# Mutations at the interface of a minibinder and a leucine-rich repeat-containing protein

The surface covered by the binder consisted of helices and an adjoining loop on a leucine-rich repeat-containing protein from Endopterygota, and it mixed hydrophobic side chains with charged ones. The binder, a helical protein of 85 residues, met it mainly through its first helix.

Target sequence: MSKKHENKTNVDYKARLEYKLYLARENPEPIFDVSECALKHVPSGIYSLCKVFRKESLLMYSNKLNSLSGGGALADLSLLTILDIHGNEFTTLPSDIMHLSSLKIKVLWPRGGKMKVLSV

Starting binder sequence: MNKKEEKEMSALVNLIVIEKLLKMLIDDPKQEPKKREEFKKAFENTQKAIAKVLKREATEEELDEGLKNYDADKQYLEEELEKLK

Predicted starting complex, target first:
């Protein structure tokens, strides 16, 4: 599915997210990319999608997230080796992320602030 | 995105998960014929719901009902998959 008929001054973030969901369904690669979608909350079911489609990388960078709790149970990310959440609005990380044994975490890069890099 | 659009996106993600679980249940060779037919009907209804959300035709009440029921629906389908192992 190929389209790019956003011909206005505003980015249609809903259409972008819909396209990235289409790619997650149709692309055999184990990467789920929901970056640059202006997300304020992780949509319900995102972590279950990673589990059932066996995604190993979840890219949620360059959004407006301040919590990971909206996307479902973090335990569903047991296959994940990369979680990329840089360029969001996090001030802390949930402790549950420390229990994801397969995870290699990407660097957090806060918008306009300091952030700690956590190695998992 | 506004509040309805956020619900539409969450519903769409949830429906895609349900669709995939149903596909796995239908395609498993150990599946009983009666259950396979039941899951095929649910799969077709799920595909119709996905199309309805993508067309912006789902009402907010329909979105709320789906969002409310998602965890139980997912759990039921996961339990059915476990029975096939």
């Amino acid at each position: 599915m190929s389209k790019k008929h956003e011909n206005k001054t505003n980015v249609d973030y809903k259409a972008r997210l819909e396209y990235k969901l289409y790619l997650a369904r149709e692309n055999p690669e184990p990467i789920f990319d929901v970056s640059e979608c202006a997300l304020k909350h992780v949509p319900s079911g995102i972590y279950s999608l990673c589990k059932v489609f066996r995604k190993e990388s979840l890219l949620m960078y360059s959004n407006k997230l301040n919590s990971l709790s909206g996307g479902g149970a973090l335990a569903d990310l047991s296959l994940l080796t990369i979680l990329d959440i840089h360029g969001n609005e996090f001030t802390t990380l949930p402790s549950d992320i420390m229990h994801l044994s397969s995870l290699k975490i990407k660097v957090l890069w806060p918008r306009g602030g300091k952030m700690k890099v956590l190695s998992v | 995105m506004n509040k309805k659009e956020e619900k539409e996106m969450s519903a769409l993600v949830n429906l895609i998960v349900i669709e995939k679980l149903l596909k796995m249940l239908i395609d498993d060779p150990k599946q009983e014929p009666k259950k396979r037919e039941e899951f095929k009907k649910a799969f077709e209804n799920t595909q119709k719901a996905i199309a309805k959300v993508l067309k912006r035709e789902a009402t907010e009440e329909e979105l709320d009902e789906g969002l409310k029921n998602y965890d139980a629906d997912k759990q039921y389908l996961e339990e059915e998959l476990e029975k096939l192992k």

All structures and outcomes were computed, and none was measured in an assay. Each mutant was made from, and compared with, the best design up to that point, called the working design.

## 1. Met9Trp

Binder Met9, in helix 1, lay against target Lys14, Leu17 and Glu18. Introducing Met9Trp loosened predicted binding. The tryptophan kept Leu17 and reached Leu21 and Pro43, but left Lys14 and Glu18, while binder Glu8 lost its packing against Lys14. A rigid ring probably followed this surface less well than flexible methionine.

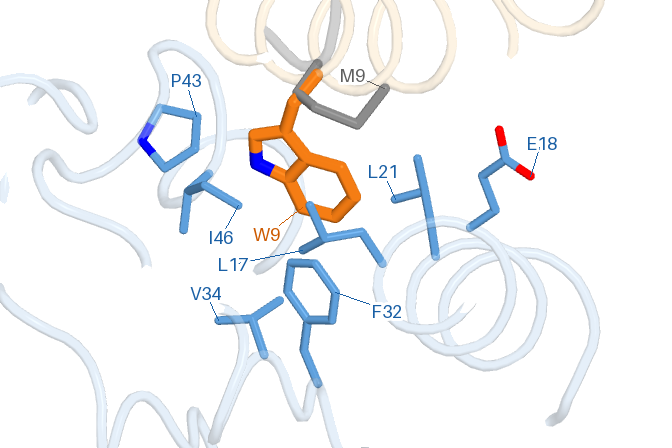
Met9Trp near target Leu17, Glu18, Leu21 and Pro43, with the old side chain in gray, the new one in orange and target residues in blue. In every panel, a dashed line is a polar contact in that particular model; a bond that most other predictions lack is treated as absent in the text.

## 2. Lys20Glu

Further along helix 1, Lys20 rested on target Val52 and Phe53. The binder bearing Lys20Glu was predicted to hold the target about as well as the working design. Glutamate kept both contacts, presumably through the carbon stem it shares with lysine, although binder Arg56 lost its salt bridge to target Glu18. Lysine was retained.

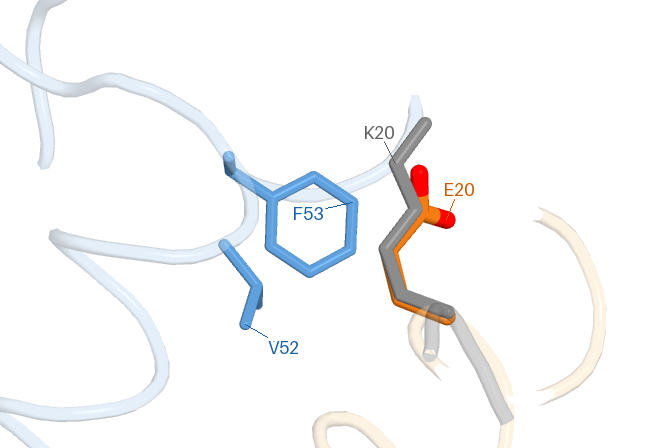
Lys20Glu beside target Val52 and Phe53.

## 3. Val13Thr

Val13, in the middle of helix 1, touched target Leu21, Gly45 and Ile46. The sequence containing Val13Thr bound more tightly in the prediction and became the working design. Threonine preserved these contacts and added Ser44. Binder Glu6 gained a hydrogen bond to target His41 and binder Ser10 settled against Ser44, while the Arg56 salt bridge disappeared. A similarly shaped but more polar residue may have seated the helix better against the target loop.

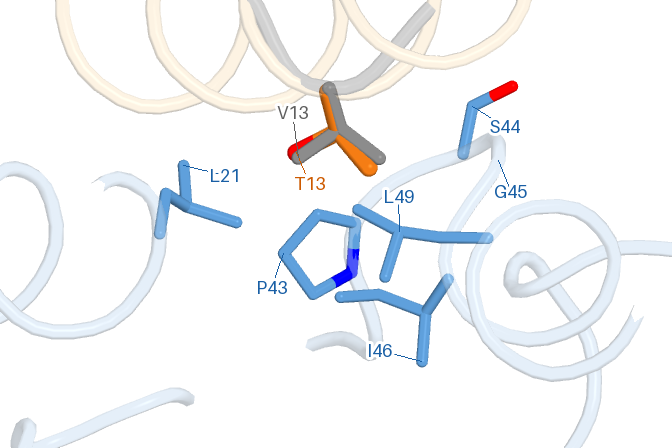
Val13Thr among target Leu21, Ser44, Gly45 and Ile46.

## 4. Met9His

Histidine was next placed at position 9, where methionine spanned target Lys14, Leu17 and Glu18. This variant's predicted binding was weaker than that of the working design. Histidine touched only Leu17 and Pro43, and binder Met1 lost contact with Lys14. Both rings had thus given up Lys14 and Glu18, which suggested that shape and flexibility mattered more than size.

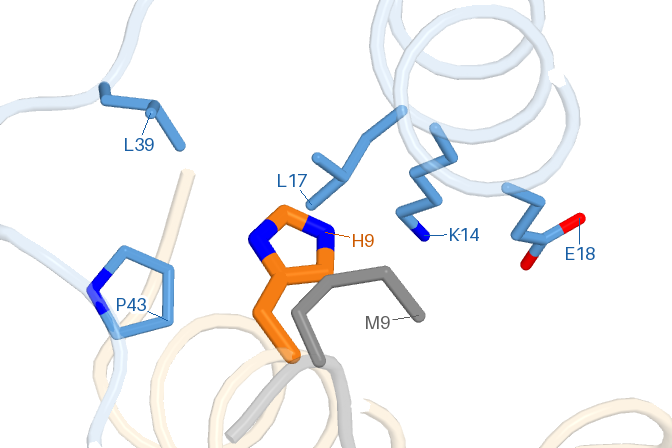
Met9His near target Lys14, Leu17, Glu18 and Pro43.

## 5. Thr13Tyr

Binder Thr13 sat among target Leu21, Ser44, Gly45 and Ile46. Thr13Tyr brought a large predicted loss in binding. Tyrosine hydrogen-bonded to the backbone of target Leu17 and reached Phe32, Pro43 and Leu49, but left Ser44 and Gly45. New contacts elsewhere, including a salt bridge from binder Lys74 to target Asp76, did not compensate. The ring was probably too large to let the helix lie close to the loop.

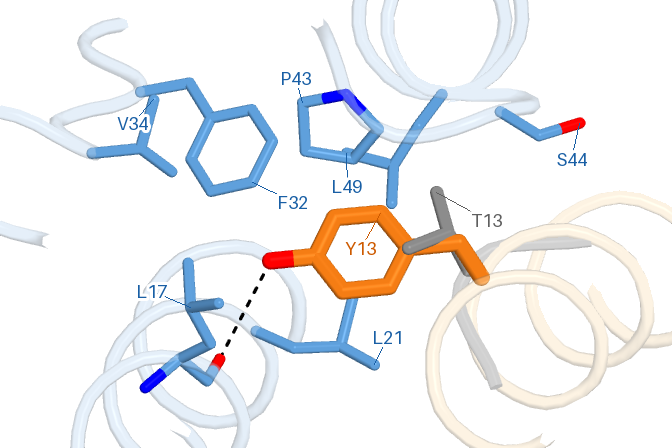
Thr13Tyr with target Leu17, Leu21, Phe32, Pro43 and Ser44.

## 6. Thr13Ile

The same threonine, lodged between target Leu21 and the Ser44 loop, was changed to isoleucine. Introducing Thr13Ile left predicted binding steady, and threonine stayed. Isoleucine exchanged Ser44 for Pro43, binder Glu6 and Ser10 lost their hydrogen bonds, and binder Ile50 met target Arg25. A hydroxyl was therefore apparently not essential. Threonine and isoleucine, both compact and β-branched, each reached a loop residue that valine had missed.

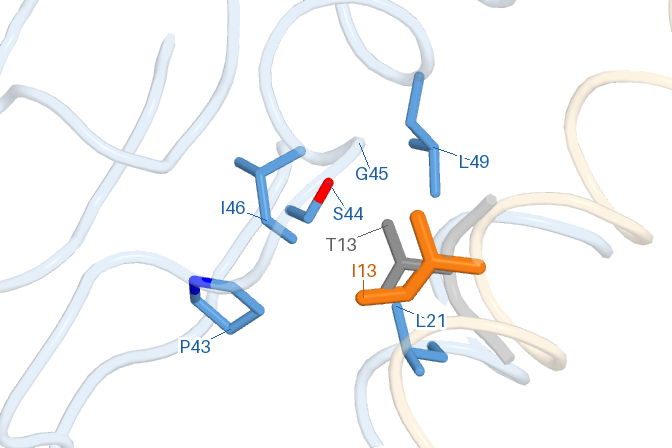
Thr13Ile among target Leu21, Pro43, Ser44, Gly45 and Ile46.

## 7. Val17Leu

One helical turn further on, binder Val17 nestled against target Ser48 and Leu49. The binder bearing Val17Leu was predicted to bind far worse than the working design. It could not be placed reliably on the target, so its contacts were unknown. Leucine is longer and branches further from the backbone, and a snug site may have had no room for it.

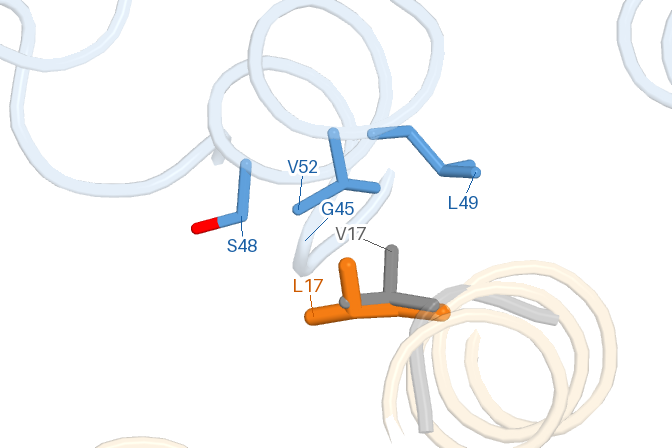
Val17Leu near target Gly45, Ser48, Leu49 and Val52.

## 8. Glu19Met

Glu19, in helix 1, formed a salt bridge with target Arg25. The sequence containing Glu19Met bound much more loosely in the prediction. Its position on the target was also uncertain. Methionine offers similar length without the charge, so losing the partner for Arg25 was the most plausible cause.

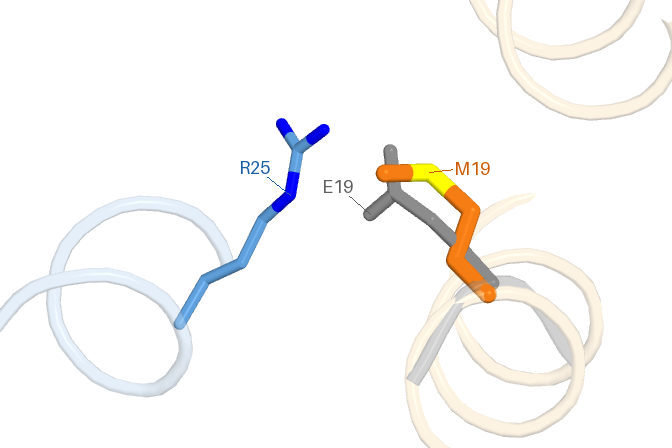
Glu19Met beside target Arg25, with the mutant laid onto the earlier design's pose.

## 9. Arg56Lys

Arg56, in a binder loop, held its positive charge close to that of target Lys14. The predicted binding of the Arg56Lys variant was on par with that of the working design, which kept arginine. Lysine made contact with Lys14, but the like charges remained neighbours, so the electrostatics probably changed little.

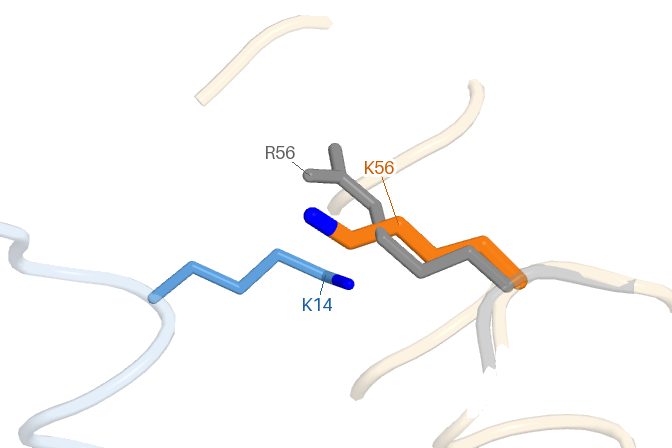
Arg56Lys beside target Lys14.

## 10. Lys20Glu with Thr13 present

Lys20, still resting on target Val52 and Phe53, was again changed to glutamate, now alongside Thr13. The consequence was a predicted loss in binding. Glutamate kept both contacts and gained a salt bridge to target Arg25, and binder Thr13 and Ile16 reached Leu49. However, binder Ser10 and Asn14 no longer packed against target Ser44, nor binder Tyr70 against Gly45. The new bridge may have drawn the helix out of the seating it had adopted with Thr13, which could explain why the mutation had been neutral before.

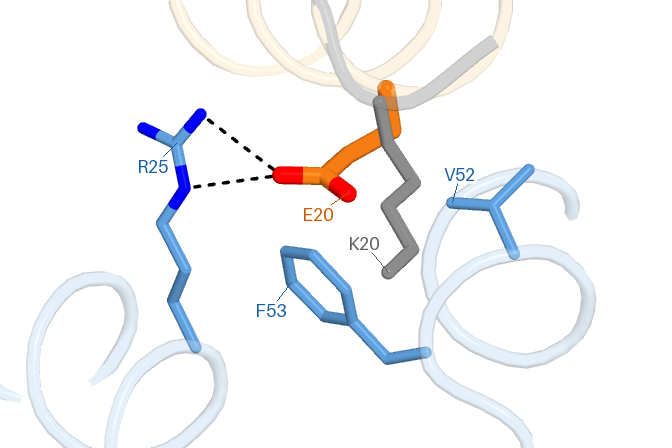
Lys20Glu with target Arg25, Val52 and Phe53.

## 11. Leu12Ala

Binder Leu12, in helix 1, leaned on target Leu21. Introducing Leu12Ala gave looser predicted binding. Alanine only grazed Leu21, and its methyl group was probably too short to replace the hydrophobic packing between the leucines.

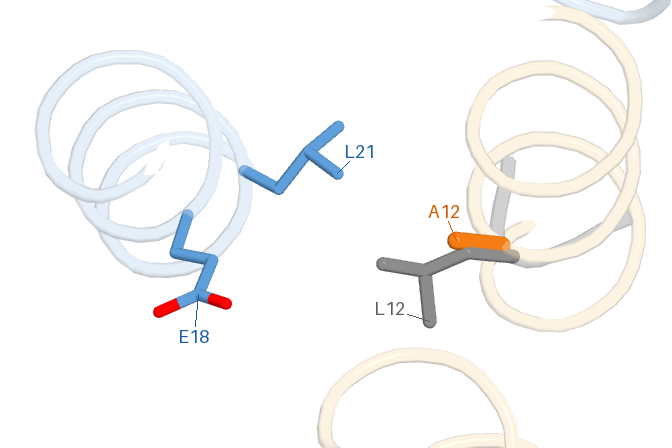
Leu12Ala near target Glu18 and Leu21.

## 12. Glu78Arg

In helix 3 of the working design, Glu78 formed a salt bridge with target Lys51. The binder bearing Glu78Arg was predicted to hold the target less well. Arginine put a positive charge beside Lys51, and binder Lys74 exchanged its packing against target Ser48 for a hydrogen bond. Turning attraction into repulsion was the likely cost.

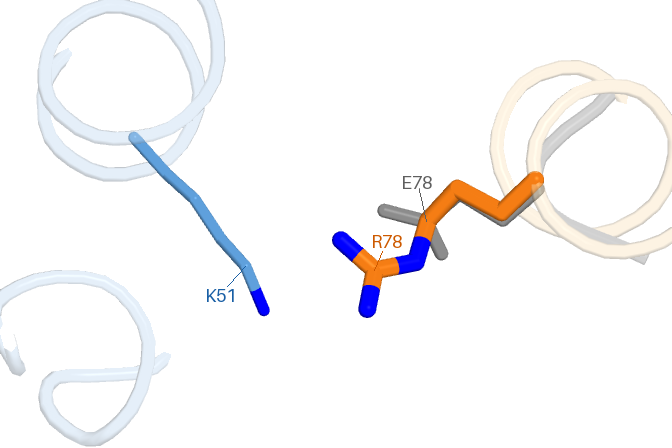
Glu78Arg beside target Lys51.

## 13. Ile16Tyr

Ile16, in helix 1, lay against target Arg25 and Phe53. The sequence containing Ile16Tyr bound with essentially unchanged predicted strength and was not carried forward. Tyrosine kept Arg25 and traded Phe53 for Leu21, while binder Thr13 reached Leu49. This site seemed open enough for a ring, with one hydrophobic contact standing in for another.

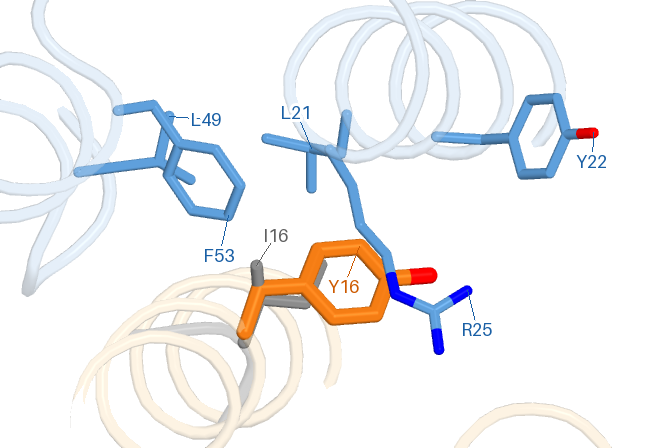
Ile16Tyr near target Leu21, Arg25, Leu49 and Phe53.

## 14. Lys74Phe

Binder Lys74, in helix 3, touched target Ser48. The Lys74Phe variant's predicted binding was stronger, and it became the working design. Phenylalanine kept Ser48 and extended to Val52. The ring probably covered more hydrophobic surface, and removing a positive charge near target Lys51 may also have helped.

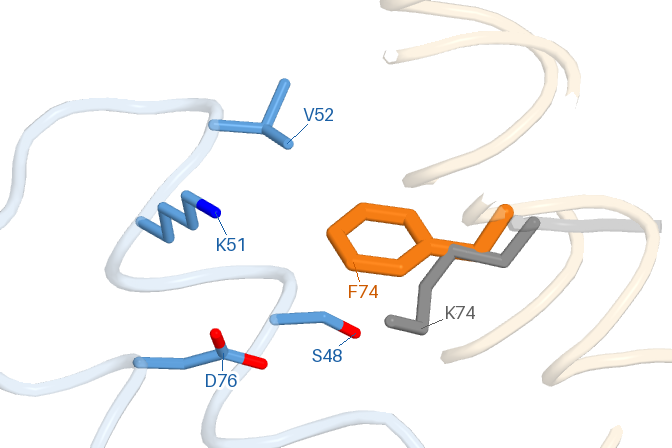
Lys74Phe near target Ser48, Lys51, Val52 and Asp76.

## 15. Leu21Ile

The binder's own Leu21, in helix 1, rested on target Val52. Leu21Ile made no clear difference to predicted binding, and leucine was retained. Isoleucine still touched Val52, although binder Thr13 lost contact with target Leu21. Either isomer apparently supplied enough nonpolar surface.

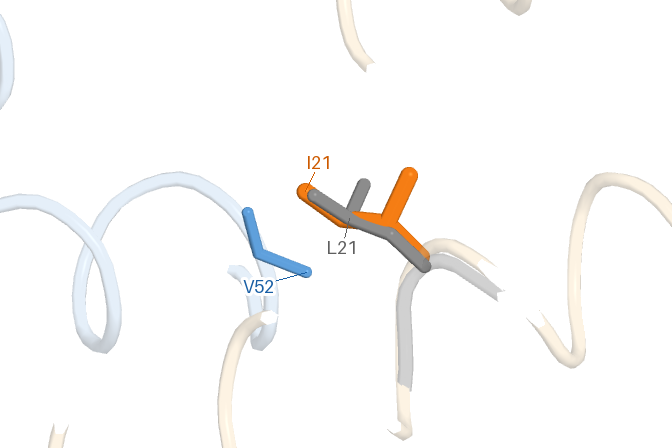
Binder Leu21Ile beside target Val52.

## 16. Ile50Leu

Ile50, in helix 2 of the binder, only brushed target Arg25. Introducing Ile50Leu kept predicted binding steady, so isoleucine stayed. Leucine made no consistent contact with the target, while binder Arg56 came against target Lys14. The position was probably too peripheral for so conservative a change to matter.

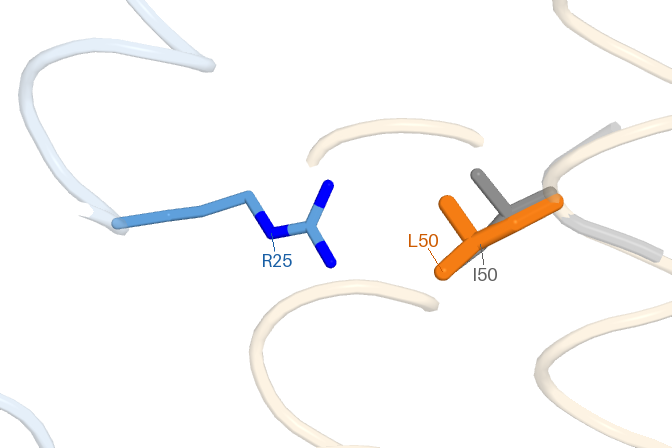
Ile50Leu near target Arg25.

## 17. Ile16Thr

Binder Ile16, against target Arg25 and Phe53, was changed to threonine. The binder bearing Ile16Thr was predicted to bind less well than the working design. Threonine touched the same residues, so the contacts alone did not explain the result. Since tyrosine had been tolerated, the site may have needed more nonpolar bulk than threonine provided.

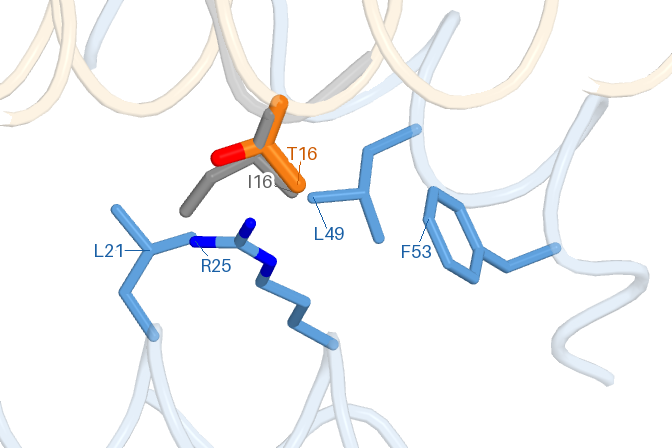
Ile16Thr near target Leu21, Arg25, Leu49 and Phe53.

## The resulting design

The best design carried Val13Thr and Lys74Phe. It was predicted to bind far better than the starting binder, and its interface was modelled with confidence.

Final binder sequence: MNKKEEKEMSALTNLIVIEKLLKMLIDDPKQEPKKREEFKKAFENTQKAIAKVLKREATEEELDEGLKNYDADFQYLEEELEKLK

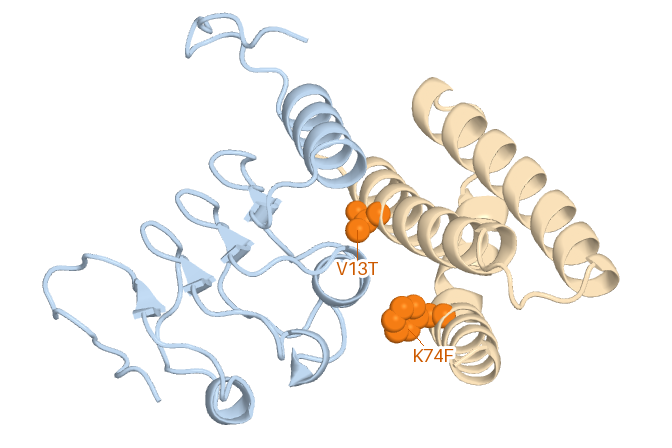
The whole final complex, with the target in pale blue, the binder in pale orange and the side chains that differ from the start as orange spheres.

## What the target asks of a binder

The predictions favored a first helix fitted closely to the target, with a compact threonine or isoleucine at binder position 13 and valine at 17. Around these, they favored flexible methionine at 9, leucine at 12 to cover target Leu21, and a sizeable, largely nonpolar residue at 16. Binder Glu6, Ser10 and Asn14 hydrogen-bonded to the target loop in the final model, although they were never varied.

Target Val52 was best served by hydrophobic cover, from leucine or isoleucine at binder position 21 and phenylalanine at 74, with lysine the safer choice at 20. The target's positive charges called for acidic partners, with Glu19 facing Arg25 and Glu78 facing Lys51. Positions 50 and 56 tolerated conservative changes.

The predictions disfavored rings at 9, added bulk in the form of tyrosine at 13 or leucine at 17, smaller side chains at 12 and 16, and loss of the negative charge at 19 or its reversal at 78. New contacts did not reliably improve predicted binding, particularly when they came at the expense of those with target Ser44 and Gly45.